Shaping a nanobody against a topoisomerase IV

Our starting design is a 113-residue nanobody that sits against a patch of strands and loops on DNA topoisomerase IV from Flavobacteriaceae, possibly a single domain of that protein. Every structure here is computed, and every reported effect rests on a prediction of the interface, not a measurement.

Target: MIKNILYTAFLSLFISSCYQPERDCEKYKTGTFKFTYEVGDTIKEGKFIRTDDYSVDYYENKVDSATVRWFNDCEFVLQDINSKTAIHYKIISTTDSSYTFQYNSAVKDPNKKLVVKTGTAIKTN

Starting nanobody: DVQLQASGGGSVQAGGSLRLSCVASQNISNALEMGWYRQVPGSQRERVALIIGALIVYAGSVEGRFTISRDNAKNSIYLQMNNLKPEDSAVYYCRARKSGNYWGQGTQVTVSS

Co-folded model of the target and the binder:
């Protein structure tokens, strides 16, 4: 009796210690989102729609459209439809309704250091 | 559950025009994607025209001849098809994508030479 109770509690502790939630990037491959981004020291907000093949971003009274290409479950590139601009994105954590991401230019400039910035997207529908 | 009703198909001679309509049973202004697809027997359904927010995309074979539009007040999308060619003959389907995919029943377009 007591040995079985103690064994069960011991096993439960090991199971809890080994549990770590993974990123659920699949949940965020498509949808409507609000996001934040940095302009100097200021945090700004915008929105976007992402489908399998396209992203349409609304920010600063502008509308930008890009193609989407995923490399793996959590990394993708947005290639602007109208220019050579491409931005690499990596989802680094997820919650039930949001994700945090890193982003940087996907276009290498040998005269510039890579600048990695962060942001948060909240899924709104 | 969204129901889509497509209409406006018919028979025309090459060079003619048709206007397709698709009416949704409920508000579709928040759909991720709305559009028109077409299918000939024995082939896969192909994308013709899409609306994704402010972005509109056409298949290369119809660009400059077809125009997609929407009227949110009528829960409708349209496809104006000008300068029709025999290769445009197909069943045309409208689609709305929200959390799931919703398809209309299709409307036949037949273009004779």

Residues are numbered sequentially along each chain, not by an antibody scheme. The binder's CDR2 makes much of the contact: its Ile52, Leu55 and Val57 gather around target Tyr54, while its Ala54 hydrogen-bonds through the backbone to target Tyr58. Binder Leu32 in CDR1 rests on target Gly31. Framework Arg47 and CDR3 Arg97 form salt bridges with target Asp53 and Asp52, respectively. Each step makes substitutions in the binder and is compared with the baseline, the best design so far.

What does L32M/R97F do, replacing the leucine on target Gly31 and the arginine paired with target Asp52?

Result: Predicted binding is much weaker, and no reliable pose emerges. Phenylalanine cannot pair with a carboxylate, but the methionine may also contribute.

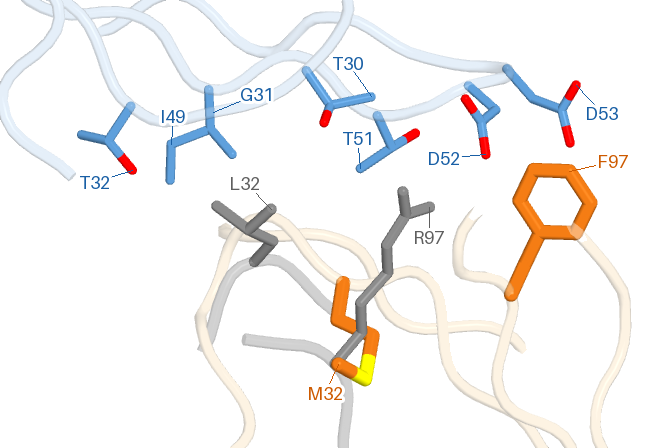
L32M/R97F near target Gly31, Thr51 and Asp52, with old side chains gray, new ones orange and target residues blue. Dashes in these pictures mark polar contacts in a single prediction; a bond that most other predictions lack is treated as absent in the text.

How about I52V/V57I, where binder Ile52 touches target Thr51, Tyr54 and Val56, and binder Val57 touches that same tyrosine?

Result: The pair is predicted to strengthen binding greatly and becomes the baseline. Binder Val52 keeps target Thr51 and Val56, while Ile57 lies against target Tyr54. Binder Glu33 gains a hydrogen bond and packing with target Thr51, and binder Leu50 reaches target Tyr54, although the Arg47 salt bridge goes. Shifting a little bulk between positions probably lets the surfaces settle together.

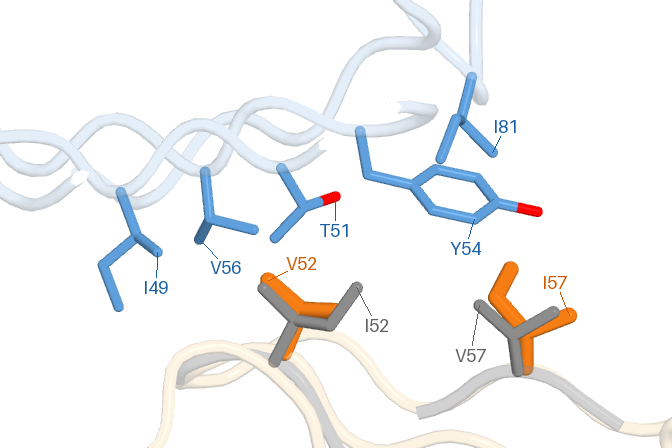
I52V/V57I beside target Thr51, Tyr54 and Val56.

What follows from V52I/R97S, changing the valine on target Thr51 and Val56 and the arginine at target Asp52?

Result: This is predicted to weaken binding sharply, leaving the placement uncertain. Serine may be too short to reach the aspartate, and isoleucine may undo the closer fit.

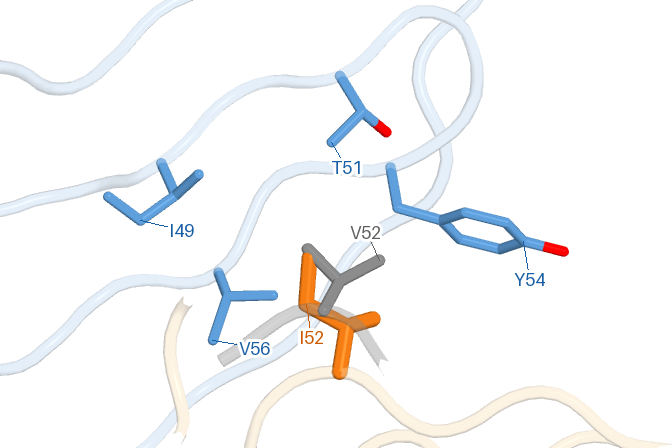
V52I among target Ile49, Thr51 and Val56.

And R97L alone, exchanging the salt bridge to target Asp52 for a hydrophobic side chain?

Result: Predicted binding is weaker. Binder Leu97 leans on target Thr51, and binder Glu33 loses its packing there. The likely cost is leaving the aspartate without this polar partner.

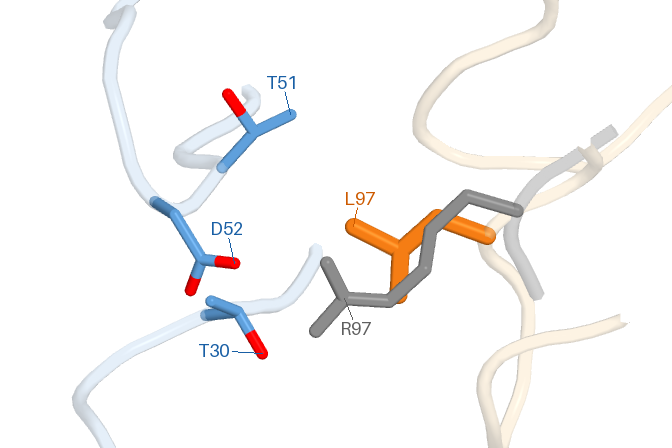
R97L beside target Thr51 and Asp52.

What of V52M/I57Y, enlarging the valine on target Thr51 and Val56 and the isoleucine on target Tyr54?

Result: Much weaker binding is predicted, with no dependable arrangement of the chains. Either larger residue could crowd the strands.

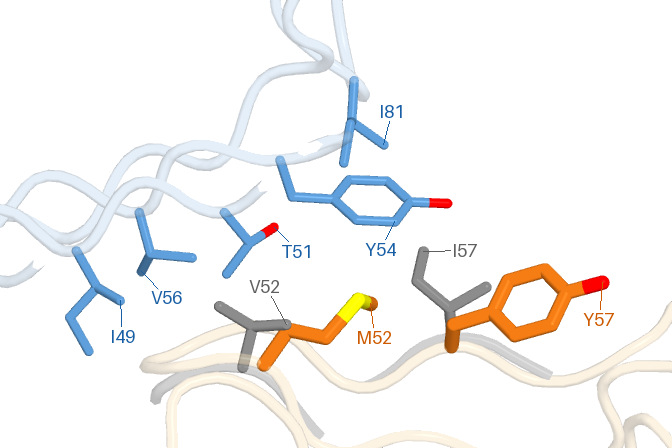
V52M/I57Y laid onto the earlier design's pose, near target Thr51, Tyr54 and Val56.

What happens when L32N makes the side chain on target Gly31 polar?

Result: This alone is predicted to weaken binding greatly, and the nanobody finds no clear position. Glycine leaves a flat patch of backbone, which leucine's branched hydrocarbon may cover especially well.

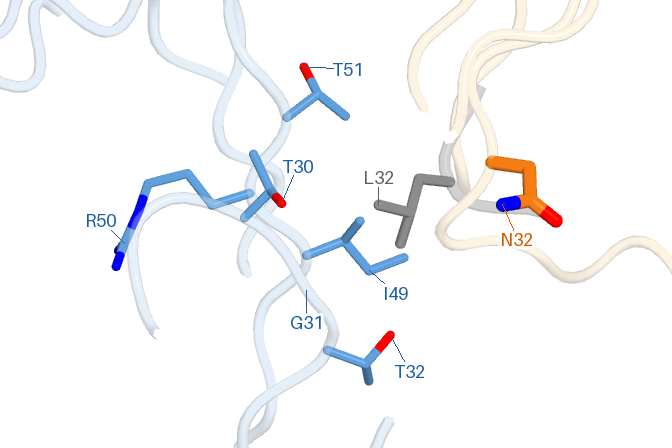
L32N near target Gly31, Thr32 and Ile49.

How does L50Y/G53M fare, given that binder Leu50 meets target Tyr54 and binder Gly53 only grazes target Ile49 and Tyr58?

Result: Predicted binding is far weaker and the docking uncertain. Both substitutions add bulk, and the glycine's slight contact need not mean there is room to spare.

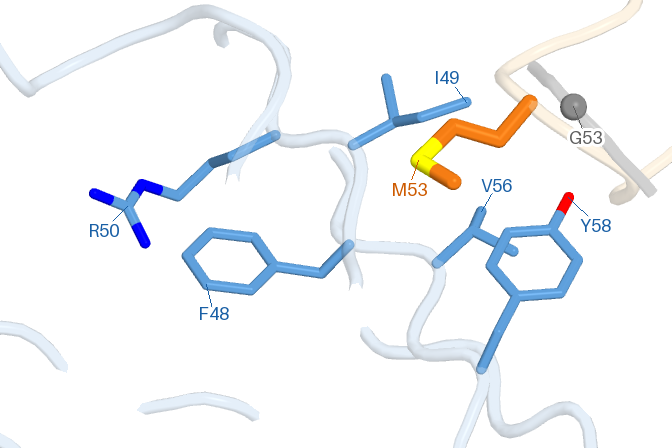
G53M laid onto the earlier design's pose, near target Ile49, Val56 and Tyr58.

What about V52I/A54G, altering the valine on target Thr51 and Val56 and the alanine that touches and hydrogen-bonds to target Tyr58?

Result: The pair is predicted to weaken binding markedly, without a trustworthy pose. Glycine can still make a backbone hydrogen bond, but it lacks the methyl group and may loosen the loop. The isoleucine could equally be responsible.

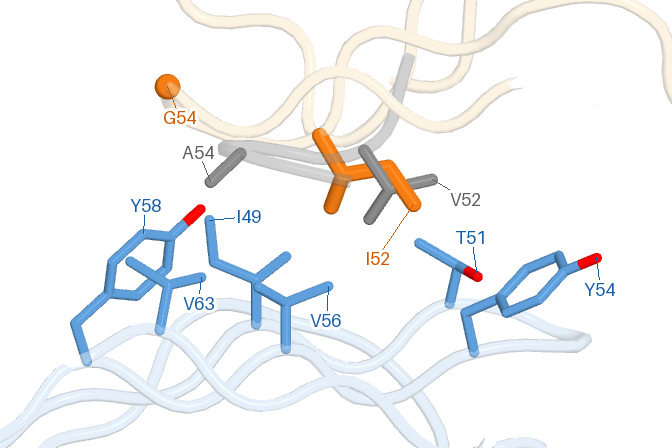
V52I/A54G near target Thr51, Val56 and Tyr58.

What does I57F do, putting a ring where isoleucine meets target Tyr54?

Result: Predicted binding is much weaker, and no settled complex appears. Aromatic rings often pair well, but this spot seems to suit isoleucine's compact, branched shape.

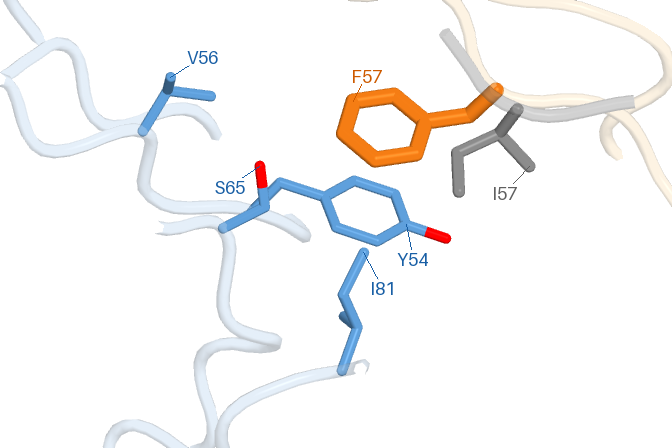
I57F near target Tyr54 and Ile81.

How does L32P/R97K affect the contact with target Gly31 and the salt bridge to target Asp52?

Result: Together they are predicted to weaken binding greatly. Binder Lys97 keeps the bridge, while Pro32 merely brushes target Thr32 and Ile49. Losing the leucine is the likelier cause, though the two effects are not separated.

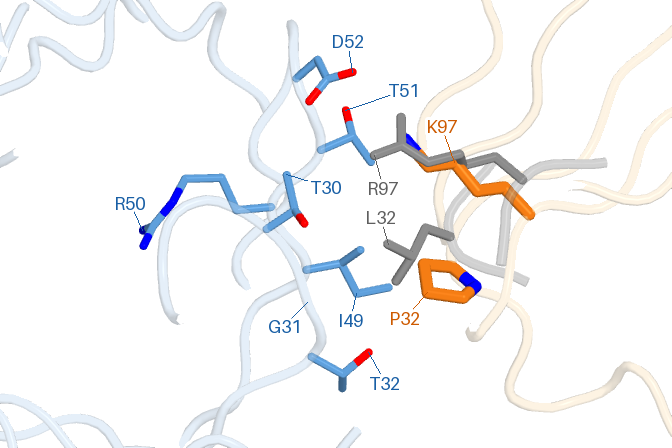
L32P/R97K near target Gly31, Thr32, Ile49 and Asp52.

What comes of L32Y/L55S, replacing the leucine on target Gly31 and the one nestled among target Tyr54, Val56, Ser65 and Ile81?

Result: Far weaker binding is predicted, and the pose is unresolved. Serine would leave that largely hydrophobic hollow underfilled, while tyrosine may be too large at binder position 32.

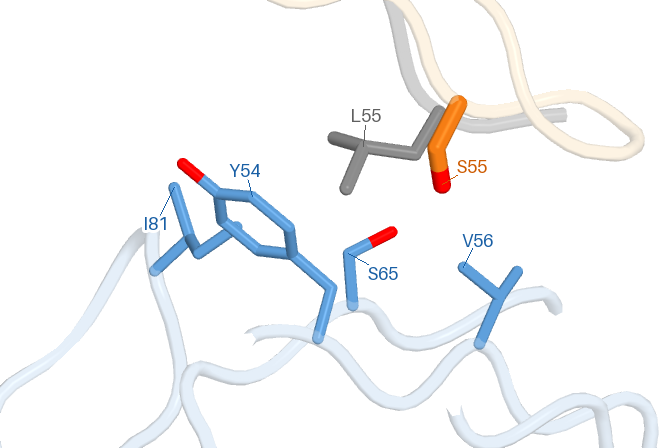
L55S laid onto the earlier design's pose, among target Tyr54, Val56, Ser65 and Ile81.

What if L50I/I57L swaps the isomers of two residues touching target Tyr54?

Result: Predicted binding is much weaker. Both still touch the tyrosine, but binder Glu33 loses its hydrogen bond and packing with target Thr51. Moving a branch point may shift the nanobody enough to disturb a neighbouring contact.

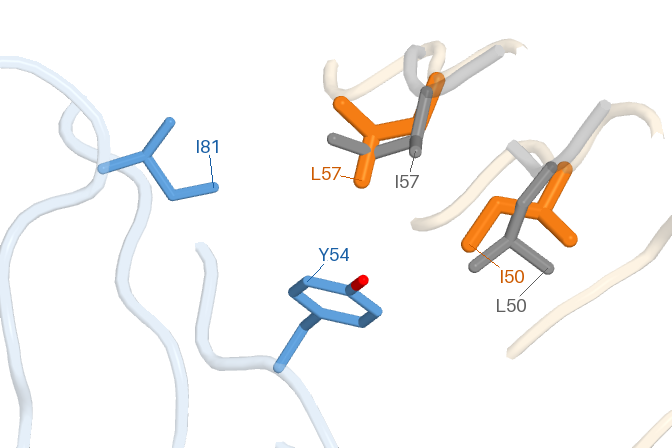
L50I/I57L beside target Tyr54 and Ile81.

How about L32H/E33L, changing the leucine on target Gly31 and the glutamate hydrogen-bonded to target Thr51?

Result: This is predicted to weaken binding severely, with no credible placement. Leucine cannot accept the threonine's hydrogen bond, but the histidine might account for the loss by itself.

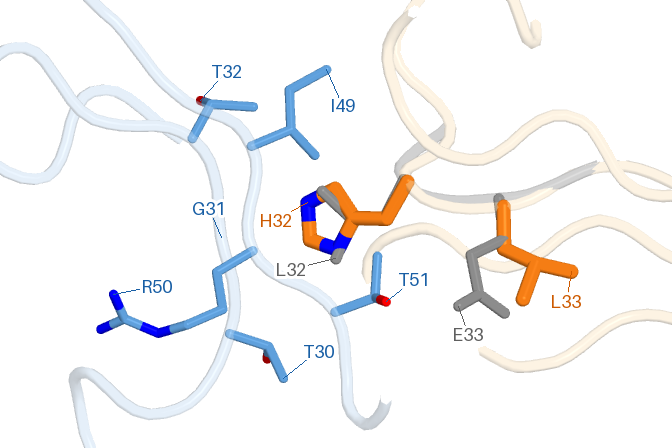
L32H/E33L laid onto the earlier design's pose, near target Gly31 and Thr51.

What does E33G/G53A do, removing the side chain bonded to target Thr51 and adding a methyl where glycine skims target Ile49 and Tyr58?

Result: Predicted binding is far weaker, and the complex is poorly defined. The missing hydrogen bond, a crowded CDR2 turn or both could explain it.

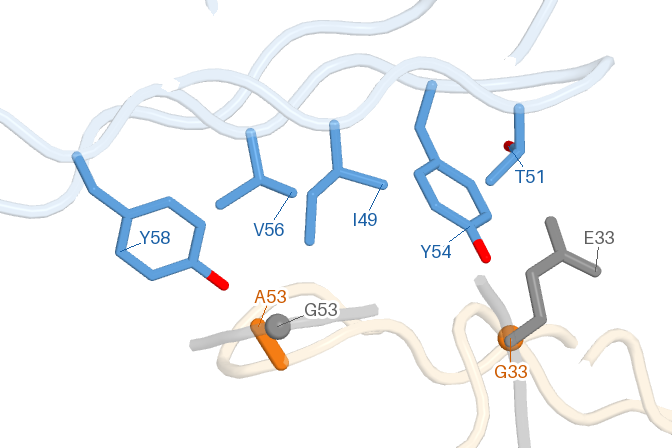
E33G/G53A near target Ile49, Thr51 and Tyr58.

And L32E/L50F, replacing the leucines on target Gly31 and Tyr54?

Result: Much weaker binding is predicted, with the orientation in doubt. Burying a charge is usually costly, and phenylalanine may crowd the tyrosine.

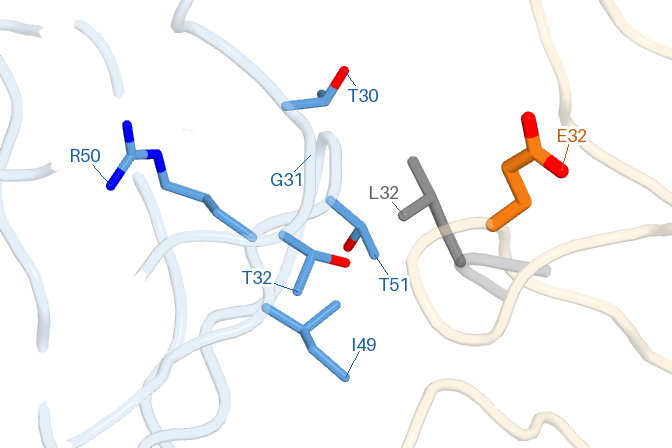
L32E near target Gly31, Ile49 and Arg50.

What does L32H do on its own at the contact with target Gly31?

Result: It is predicted to weaken binding greatly, again without a reliable pose. Histidine alone thus suffices for a large loss, so the earlier pairing says little about E33L. Leucine's shape and nonpolar character both seem to matter here.

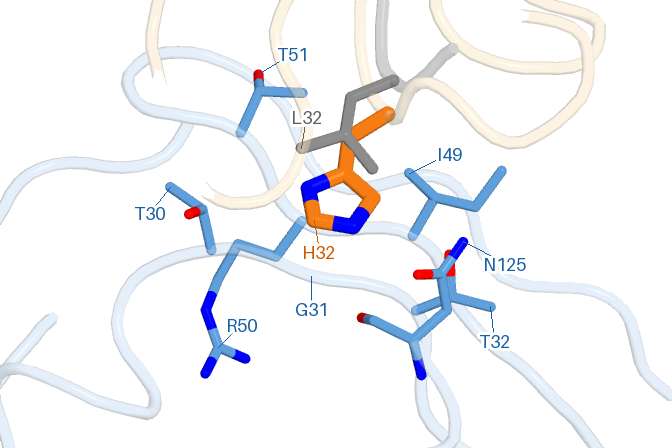
L32H near target Gly31, Thr32 and Ile49.

What happens when R97Q offers target Asp52 a neutral amide in place of its salt-bridge partner?

Result: Predicted binding is stronger, and this becomes the baseline. Binder Gln97 lies against target Thr51 and hydrogen-bonds to both the backbone and side chain of target Asp52. Binder Asn101 also bonds to that aspartate, and binder Leu32 gains target Ile49. Well-placed hydrogen bonds, which leucine at 97 cannot supply, apparently matter more than charge.

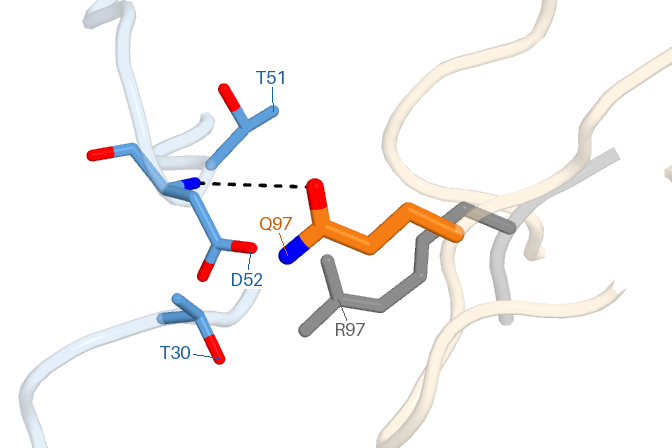
R97Q beside target Thr51 and Asp52.

What of S29D/A31F, at two CDR1 positions with no steady target contact?

Result: The pair is predicted to strengthen binding and is carried forward. Neither new residue makes steady contact, but binder Asn30 between them now rests against target Asn125. The loop may be reshaped, though the contacts do not show how.

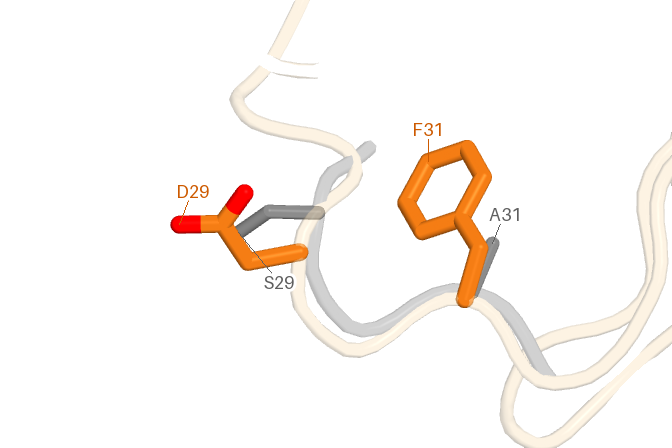
S29D/A31F, with no target residue close enough to be drawn.

The best design overall carries S29D/A31F/I52V/V57I/R97Q. Its modelled interface is confident, and its predicted binding is far stronger than at the start.

Final nanobody: DVQLQASGGGSVQAGGSLRLSCVASQNIDNFLEMGWYRQVPGSQRERVALIVGALIIYAGSVEGRFTISRDNAKNSIYLQMNNLKPEDSAVYYCRAQKSGNYWGQGTQVTVSS

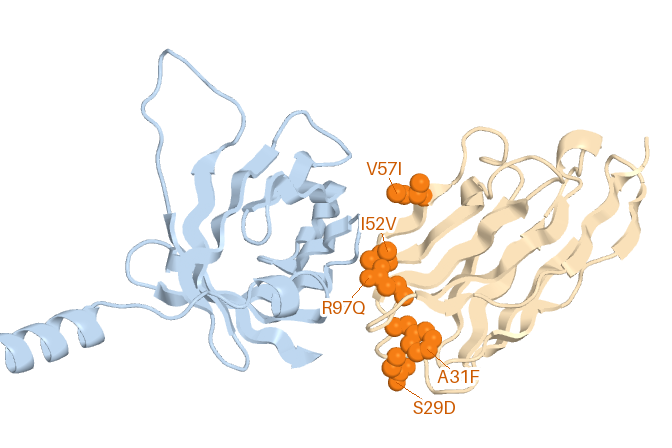
The whole final complex, with the target pale blue, the binder pale orange and side chains that differ from the start as orange spheres.

So what does this target want? The predictions favor compact aliphatic side chains on its strands: binder Leu50, Leu55 and Ile57 around target Tyr54, Val52 against target Ile49, Thr51 and Val56, and Leu32 over target Thr30, Gly31 and Ile49. They keep binder Gly53 and Ala54 small near target Tyr58, although these were only changed in pairs.

Around this core they favor hydrogen bonding: binder Glu33 to target Thr51, Gln97 and Asn101 to target Asp52, Arg47 to target Tyr54, and Asn30 to target Asn125. They argue against polar replacements for binder Leu32, an aromatic ring at 57 and a purely hydrophobic residue at 97, and they suggest caution with added bulk or altered branching in CDR2.